The target is U6 snRNA-associated Sm-like protein LSm8 from amniotes, a subunit of the LSm2–8 ring. Its site consists mainly of beta strands, bordered by a helix and loops.

Target sequence: MTSALENYINRTVAVITSDGRMIVGTLKGFDQTINLILDESHERVFSSSQGVEQVVLGLYIVRGDNV

Starting nanobody (VHH) sequence: EVQLLESGGGEVQPGGSLRLSCAASGFTLRSSFASWYRQAPGKQREWVSTIRINGITNYAESVKGRFTISRDNAKNTLYLQMSSLRAEDTAVYYCAAINSFIVHVEDDDDDIFQYWGQGTLVTVKP

Computed backbone of the complex, before any changes:
Amino acid sequence: MTSALENYINRTVAVITSDGRMIVGTLKGFDQTINLILDESHERVFSSSQGVEQVVLGLYIVRGDNV
Amino acid sequence: EVQLLESGGGEVQPGGSLRLSCAASGFTLRSSFASWYRQAPGKQREWVSTIRINGITNYAESVKGRFTISRDNAKNTLYLQMSSLRAEDTAVYYCAAINSFIVHVEDDDDDIFQYWGQGTLVTVKP
Repeated sequence: MTSALENYINRTVAVITSDGRMIVGTLKGFDQTINLILDESHERVFSSSQGVEQVVLGLYIVRGDNV
Repeated sequence: EVQLLESGGGEVQPGGSLRLSCAASGFTLRSSFASWYRQAPGKQREWVSTIRINGITNYAESVKGRFTISRDNAKNTLYLQMSSLRAEDTAVYYCAAINSFIVHVEDDDDDIFQYWGQGTLVTVKP
């Protein structure tokens, strides 16, 4: 698992969290518990009022227990 | 081998109903982020509805209250129940899914979904 994540370093990724969010950003780092550091990130929000929108997050850590 | 196969499209009168199905093979829909999209002739593909891995659903404003997305985990099938159909709902409908917690994003927001079906045509006669 963690070795496969090396292929994503410095690439733009979409991360799907267990609570259903989609976080898009550049993967800058990870650890063995799959905590992810995303740079220049945003949440892609699927909403009923506007369809799909982006909410800027900047530097964001996705916790491993939320993946 | 992962496949998504849409079915249930056809011709319907305005105000009518159809249920689209998207049978998944090669992965489990229960743990996936899945959506329906549609594309009318000469237009860009547009988002219709999403069901998240936790079961929360979202709808585009143009279909809210008329369409219902659902998932049958026993049949590994995604559904779109369409009612009160209008001429503007005429399009090829596609299902799409992500079966991973992380995917590369190559371009803008367009192709984040790993898997797409071939589409099923819905025609609402004027």

Each chain is numbered sequentially, without an antibody numbering scheme. All structures and binding effects here are computed, not measured. Each trial makes changes to the parent, meaning the best binder so far.

## Trial 1

Problem: What effect does N99S/H104P/D109E have on affinity?

Solution: No discernible effect is predicted, so the parent stays. In the binder's CDR3, P104 keeps histidine's contact with target Y8 but loses target R11. E109 only grazes target R44, and position 99 has no steady contact before or after.

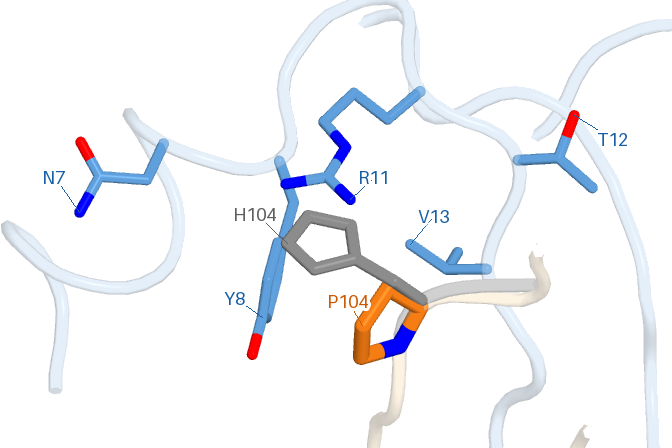
H104P near target Y8 and R11, with the old side chain gray, the new one orange and target residues blue. Here and below, any dashes link polar atoms that lie close in one sampled model; the discussion ignores those that don't recur across predictions.

## Trial 2

Problem: How does I98N/I102F compare with the parent?

Solution: It is predicted to underperform badly and is dropped. In the parent's CDR3, I98 rests against target I16, while I102 nestles among target L5, Y8, V13 and V15. The variant cannot be placed reliably. Polar asparagine or bulky phenylalanine may fit these hydrophobic surfaces poorly, but their effects cannot be separated.

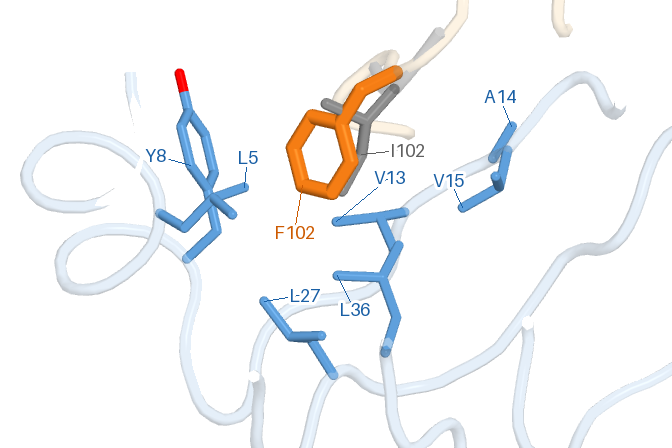
I102F among target L5, Y8, V13 and V15.

## Trial 3

Problem: Does N58R/I98M gain or lose affinity?

Solution: It loses predicted affinity, and the parent stays. The parent's N58, in CDR2, lies against target F46 and hydrogen-bonds to its backbone, while I98 contacts target I16. Both replacements are longer and more flexible, but without a dependable pose the cause remains open.

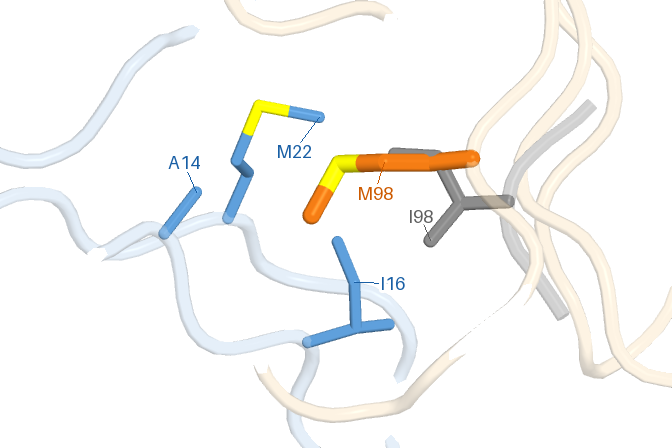
I98M near target A14, I16 and M22.

## Trial 4

Problem: What does Y59R/S100G do to affinity?

Solution: Predicted affinity falls sharply, and neither change is kept. The parent's Y59, in CDR2, only brushes target S47 and S48, as S100 in CDR3 does target I16. These slight contacts do not explain the loss, and the variant's pose is uncertain.

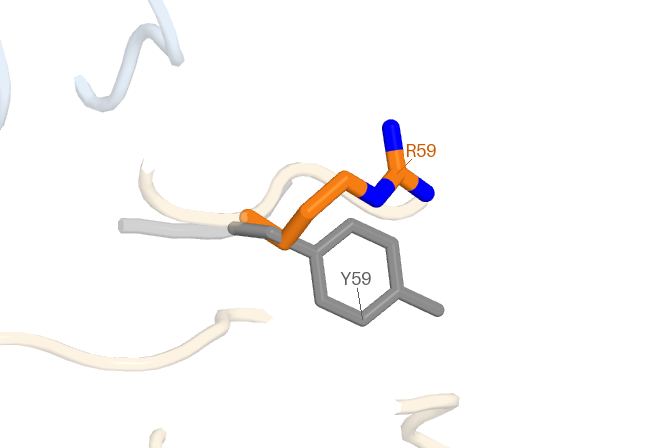
Y59R, with no target residue close enough to be drawn.

## Trial 5

Problem: How does Y59F/F101W/I112V fare against the parent?

Solution: It is predicted to outperform the parent and replaces it. In CDR3, W101 keeps phenylalanine's backbone bond to target I16 and contacts with target I34 and V67, while also reaching target M1, L5 and V15. Binder I102 gives up target L5. V112 adds target A14 alongside M22, and position 59 remains peripheral. The larger ring plausibly covers the hydrophobic patch better, although its contribution is not isolated.

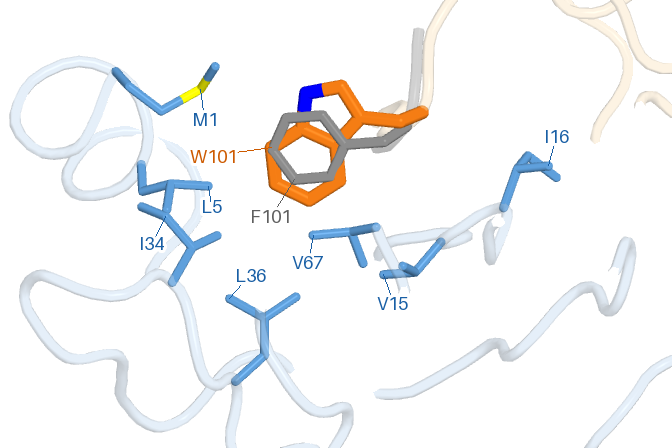
F101W among target M1, L5, V15, I34 and V67.

## Trial 6

Problem: Is affinity gained or lost with F59Y/H104L/E106D/D109P?

Solution: A gain is predicted, and this becomes the parent. In CDR3, L104 contacts target Y8 and R11, where the previous parent's histidine met only R11. E106 had no steady partner, but the shorter D106 forms a salt bridge with target R11 and hydrogen-bonds to the backbone of target T12. P109 turns a glancing contact with target R44 into a hydrogen bond from the binder's backbone.

Together these may outweigh the contacts lost between W101 and target M1 and between V105 and target A14. The restored Y59 stays peripheral.

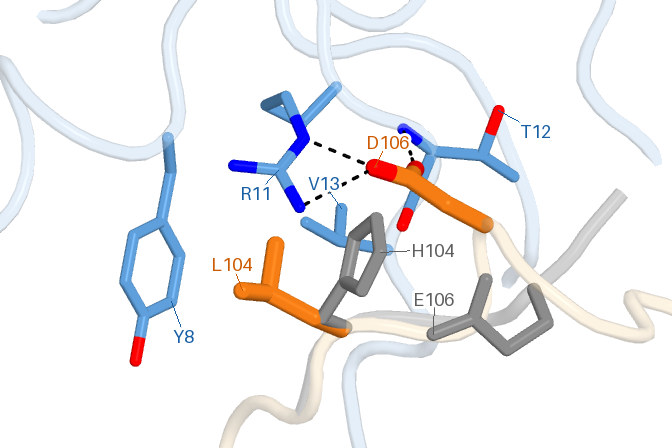
H104L and E106D near target Y8, R11 and T12.

## Trial 7

Problem: How does I53T/F113Y affect affinity?

Solution: Predicted affinity increases, and both changes carry forward. T53, in CDR2, keeps target I16 but loses S18, while Y113, in CDR3, only skims target F46, against which phenylalanine packed. Binder D106 trades its hydrogen bond to target T12 for packing. The contacts offer no clear reason for the gain.

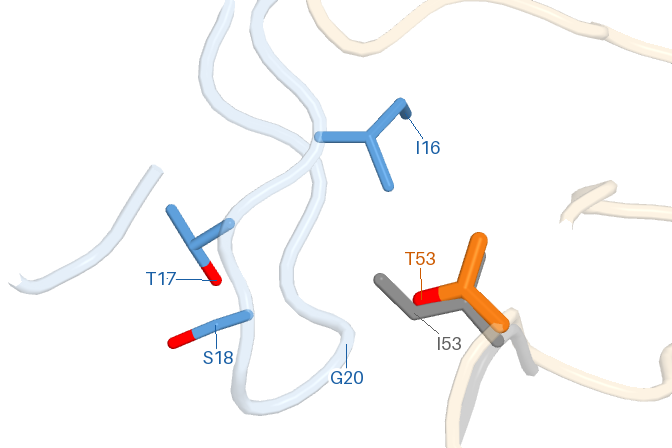
I53T near target I16 and S18.

## Trial 8

Problem: How does R30S/R52Q/I98V/P109D compare with the parent?

Solution: It is predicted to underperform and is set aside. In CDR2, Q52 loses arginine's packing and hydrogen bond to the backbone of target G20. D109 loses the bond to target R44. V98 still meets target I16, but binder F33 and T53 no longer do, and V103 stops packing against target A14. Position 30, in CDR1, has no steady contact either way. Several small losses may add up.

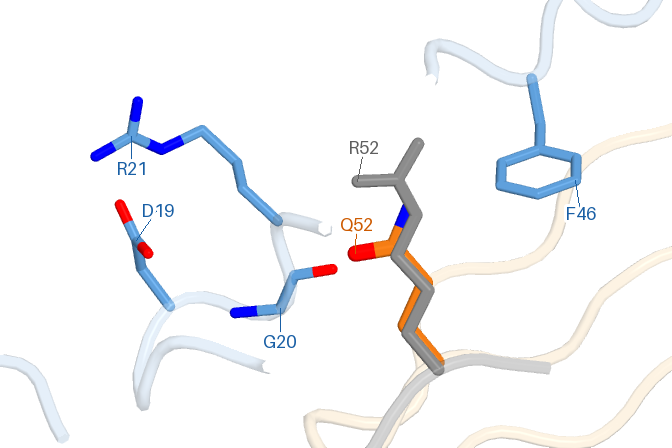
R52Q beside target D19, G20 and R21.

## Trial 9

Problem: Does T50Q/V112L gain or lose affinity?

Solution: A large loss is predicted, so the parent stays. Q50, in CDR2, presses against target F46, which threonine only brushed, and L112 reaches target R44 as well as A14 and M22. However, N58 loses its bond to target F46, T53 leaves target I16, and D106 leaves target T12. The longer side chains may push other parts of the interface out of place.

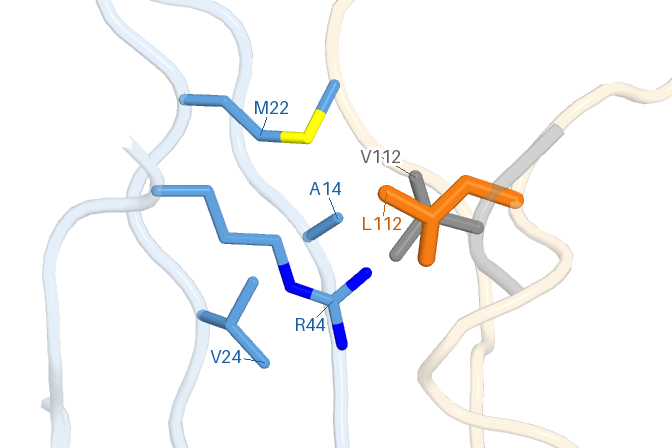
V112L near target A14, M22 and R44.

## Trial 10

Problem: What effect does Y59T/D106W/V112Y have on affinity?

Solution: Predicted affinity drops steeply, and the variant is discarded. Uncharged W106 loses the salt bridge to target R11 and the contact with target T12. Y112 keeps target M22 but exchanges A14 for V24 and R44. Binder T59 and E61 gain backbone bonds to target S48, and V105 regains target A14. The lost charge pair, the bulk at 112, or both may outweigh these additions.

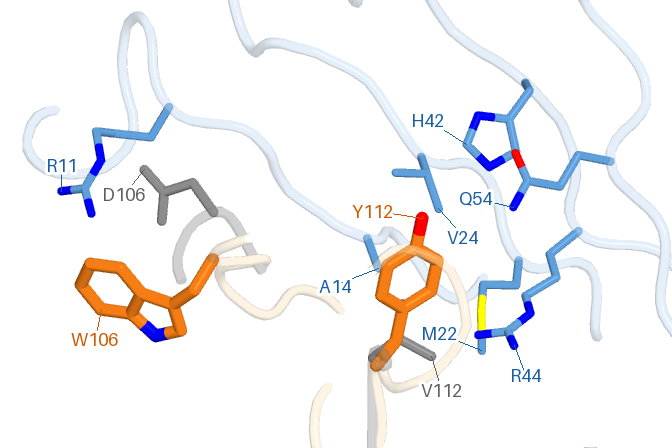
V112Y and D106W with target R11, M22, V24 and R44.

## Trial 11

Problem: How does R52K/N58V fare against the parent?

Solution: It is predicted to do better and becomes the parent. K52 and V58 still lie against target G20 and F46 respectively, but both lose their hydrogen bonds to those residues. Binder Y59 gains a backbone bond to target S48, while F33 loses target I16. Nonpolar valine may suit the target's aromatic ring and let the neighbouring backbone settle, though lysine could also contribute.

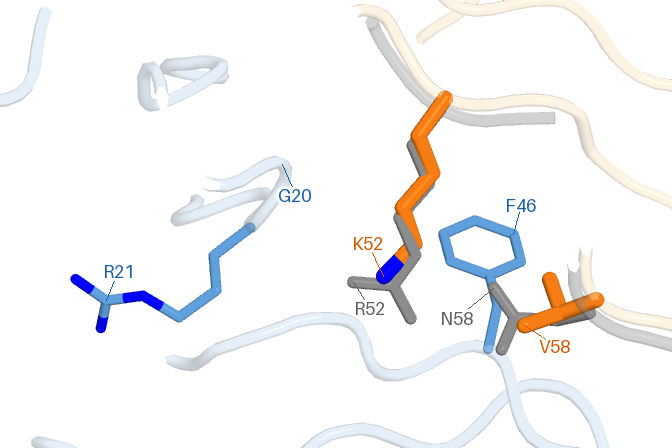
R52K and N58V near target G20 and F46.

## Trial 12

Problem: Is affinity gained or lost with W101I/D106Y?

Solution: Much predicted affinity is lost, and the parent stays. I101 retains the backbone bond to target I16 and contact with target V67, but releases target L5, V15, I34 and L36. Y106 forfeits the salt bridge to target R11 and the bond to target T12. Binder D110 gains a salt bridge to target R44 and a hydrogen bond to target Q54, apparently too little to compensate.

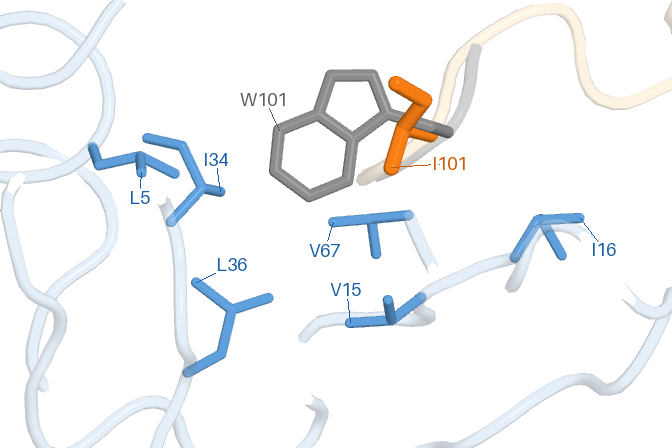
W101I among target L5, V15, I34, L36 and V67.

## Trial 13

Problem: What does W101F/Y113L do to affinity?

Solution: Predicted affinity decreases greatly, so neither change is kept. F101 holds target I16, I34 and V67 and adds M1, but loses target L5, V15 and L36, with binder I102 picking up L5. L113 swaps a faint contact with target F46 for one with target M22. Reduced hydrophobic coverage may matter, as may a role for Y113 in supporting the binder's loop.

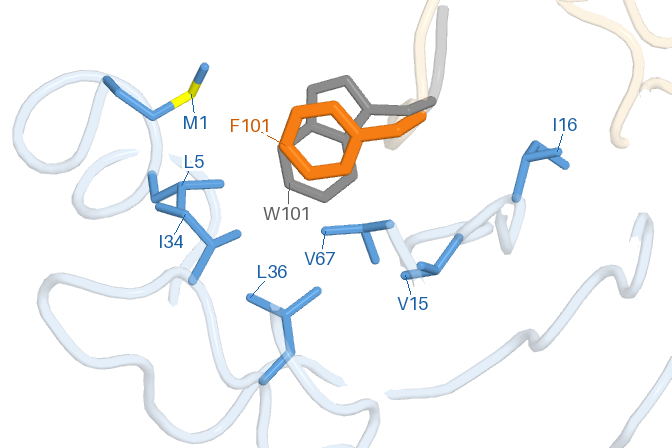
W101F near target M1, I34 and V67.

## Trial 14

Problem: How does I102Y/V105H compare with the parent?

Solution: It is predicted to fall far short and is dropped. Y102 loses isoleucine's packing with target Y8, V13 and V15, instead forming a backbone bond to target A14. H105 loses valine's hold on target T12 and V13. The backbone bond to target I16 passes from binder W101 to S100, and W101 leaves target I34 and L36. This suggests that CDR3 slips out of register along the target strand.

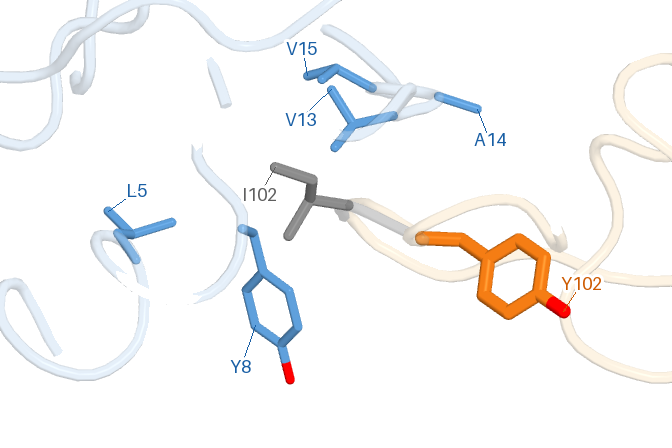
I102Y near target Y8, V13, A14 and V15.

## Trial 15

Problem: Does T28S/R30S/W101F/I102L gain or lose affinity?

Solution: It loses predicted affinity, and the parent stays. CDR1 positions 28 and 30 make no steady contact before or after, and L102 keeps isoleucine's partners. F101 gives up target L5, V15 and L36, a plausible cause of the decline even though binder F33 regains target I16.

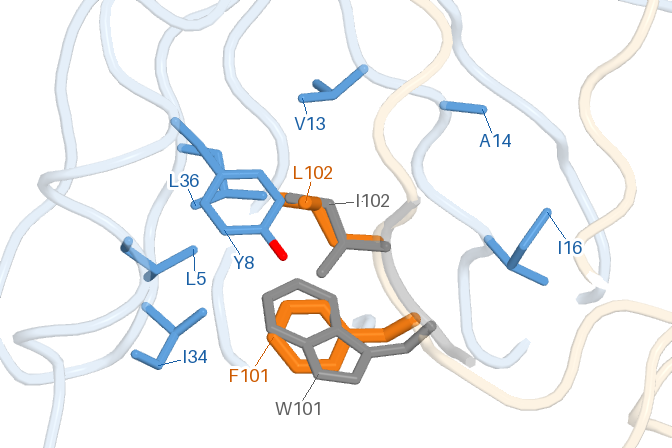
W101F and I102L among target L5, Y8, V13, I34 and L36.

## Trial 16

Problem: How does T50L/V105G affect affinity?

Solution: Predicted affinity falls heavily, and the variant is rejected. In the parent, V105 pairs its backbone with target T12 and packs against target T12 and V13, while T50 grazes target F46. No trustworthy pose emerges for the variant. Glycine may loosen the strand pairing, or leucine may crowd target F46.

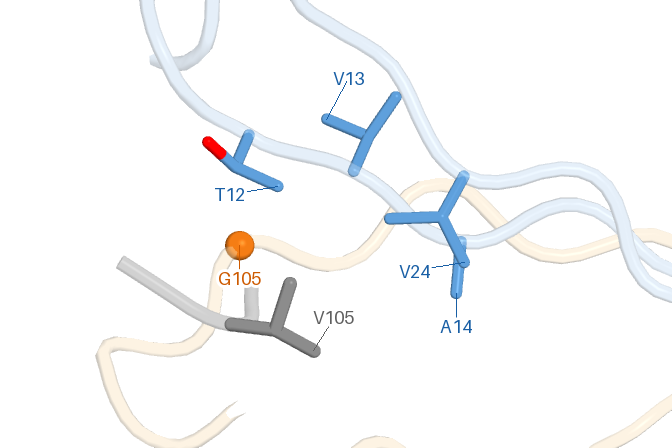
V105G beside target T12 and V13.

## Trial 17

Problem: How does V58N/L104P fare against the parent?

Solution: It is predicted to underperform, so the parent stays. N58 recovers its bond to target F46, but Y59 loses its bond to target S48. P104 keeps target Y8 and loses R11, and the binder's D106 salt bridge disappears. Proline may cost more here than in trial 1, where that bridge was absent, although V58N could also explain the result.

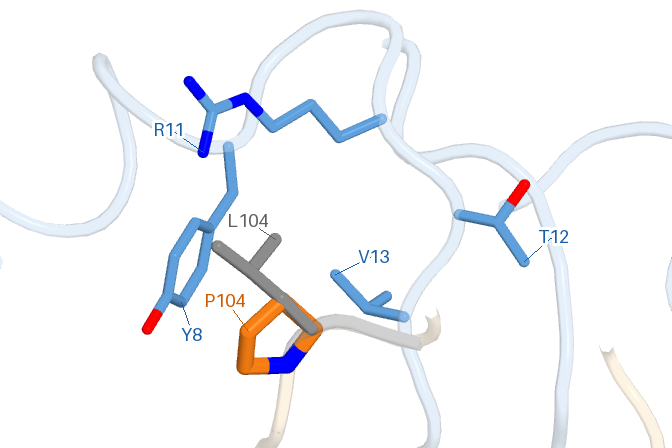
L104P near target Y8 and R11.

## Trial 18

Problem: Is affinity gained or lost with W101V/V103Y?

Solution: Neither gain nor loss is predicted, and the parent stays. V101 keeps only its backbone bond to target I16 and contact with target V67. Y103, in CDR3, preserves valine's backbone bond and packing with target A14. Binder I102 leaves target V13 for L5, L36 and V67, while V112 loses target A14. I102 may partly fill the vacated space, or Y103 may compensate, so tryptophan is not indispensable in every setting.

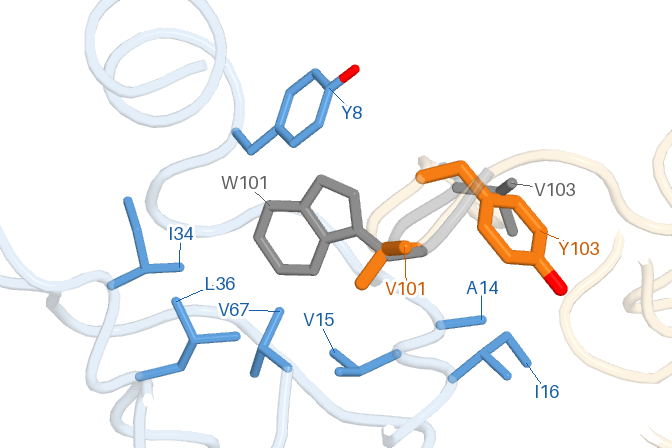
W101V and V103Y near target A14, I16, L36 and V67.

## What the target wants

The best design comes from trial 11 and is predicted to bind far better than the start. It carries R52K/I53T/N58V/F101W/H104L/E106D/D109P/I112V/F113Y.

Final sequence: EVQLLESGGGEVQPGGSLRLSCAASGFTLRSSFASWYRQAPGKQREWVSTIKTNGITVYAESVKGRFTISRDNAKNTLYLQMSSLRAEDTAVYYCAAINSWIVLVDDDPDDVYQYWGQGTLVTVKP

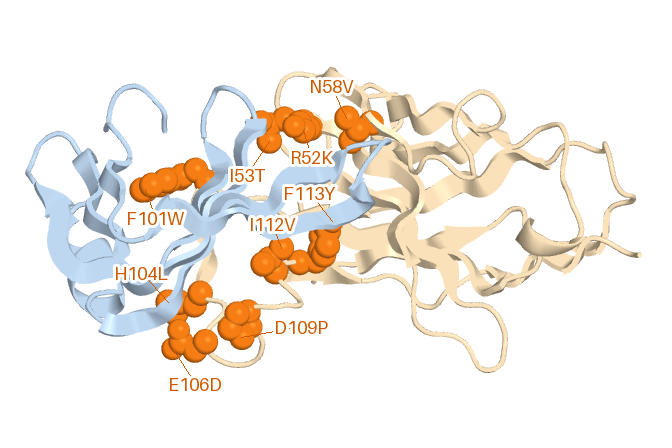
The final complex, with the target pale blue, the binder pale orange and side chains that differ from the start as orange spheres.

The predictions favor a CDR3 that runs along the target strand, pairing the backbones of binder positions 101, 103 and 105 with target I16, A14 and T12. Side-chain preferences are inferences, since changes always come in groups. Tryptophan at 101 and isoleucine at 102 suit the hydrophobic patch around target V15, and leucine at 104 suits target Y8 and R11. Aspartate at 106 complements the charge of target R11, while proline at 109 offers its backbone to target R44. Compact valines suit binder positions 105 and 112. Outside CDR3, the binder's aromatic F33 and W47 and nonpolar V58 gather around target F46, while K52 and N54 meet target G20 and D19.

The predictions argue against aromatic residues at binder positions 102 and 106, extra bulk at 50 and 112, and replacing I98 or V105. They also disfavor shrinking W101 without compensation nearby. Overall, they favor preserving strand register, hydrophobic coverage and the salt bridge to target R11 over adding hydrogen bonds elsewhere.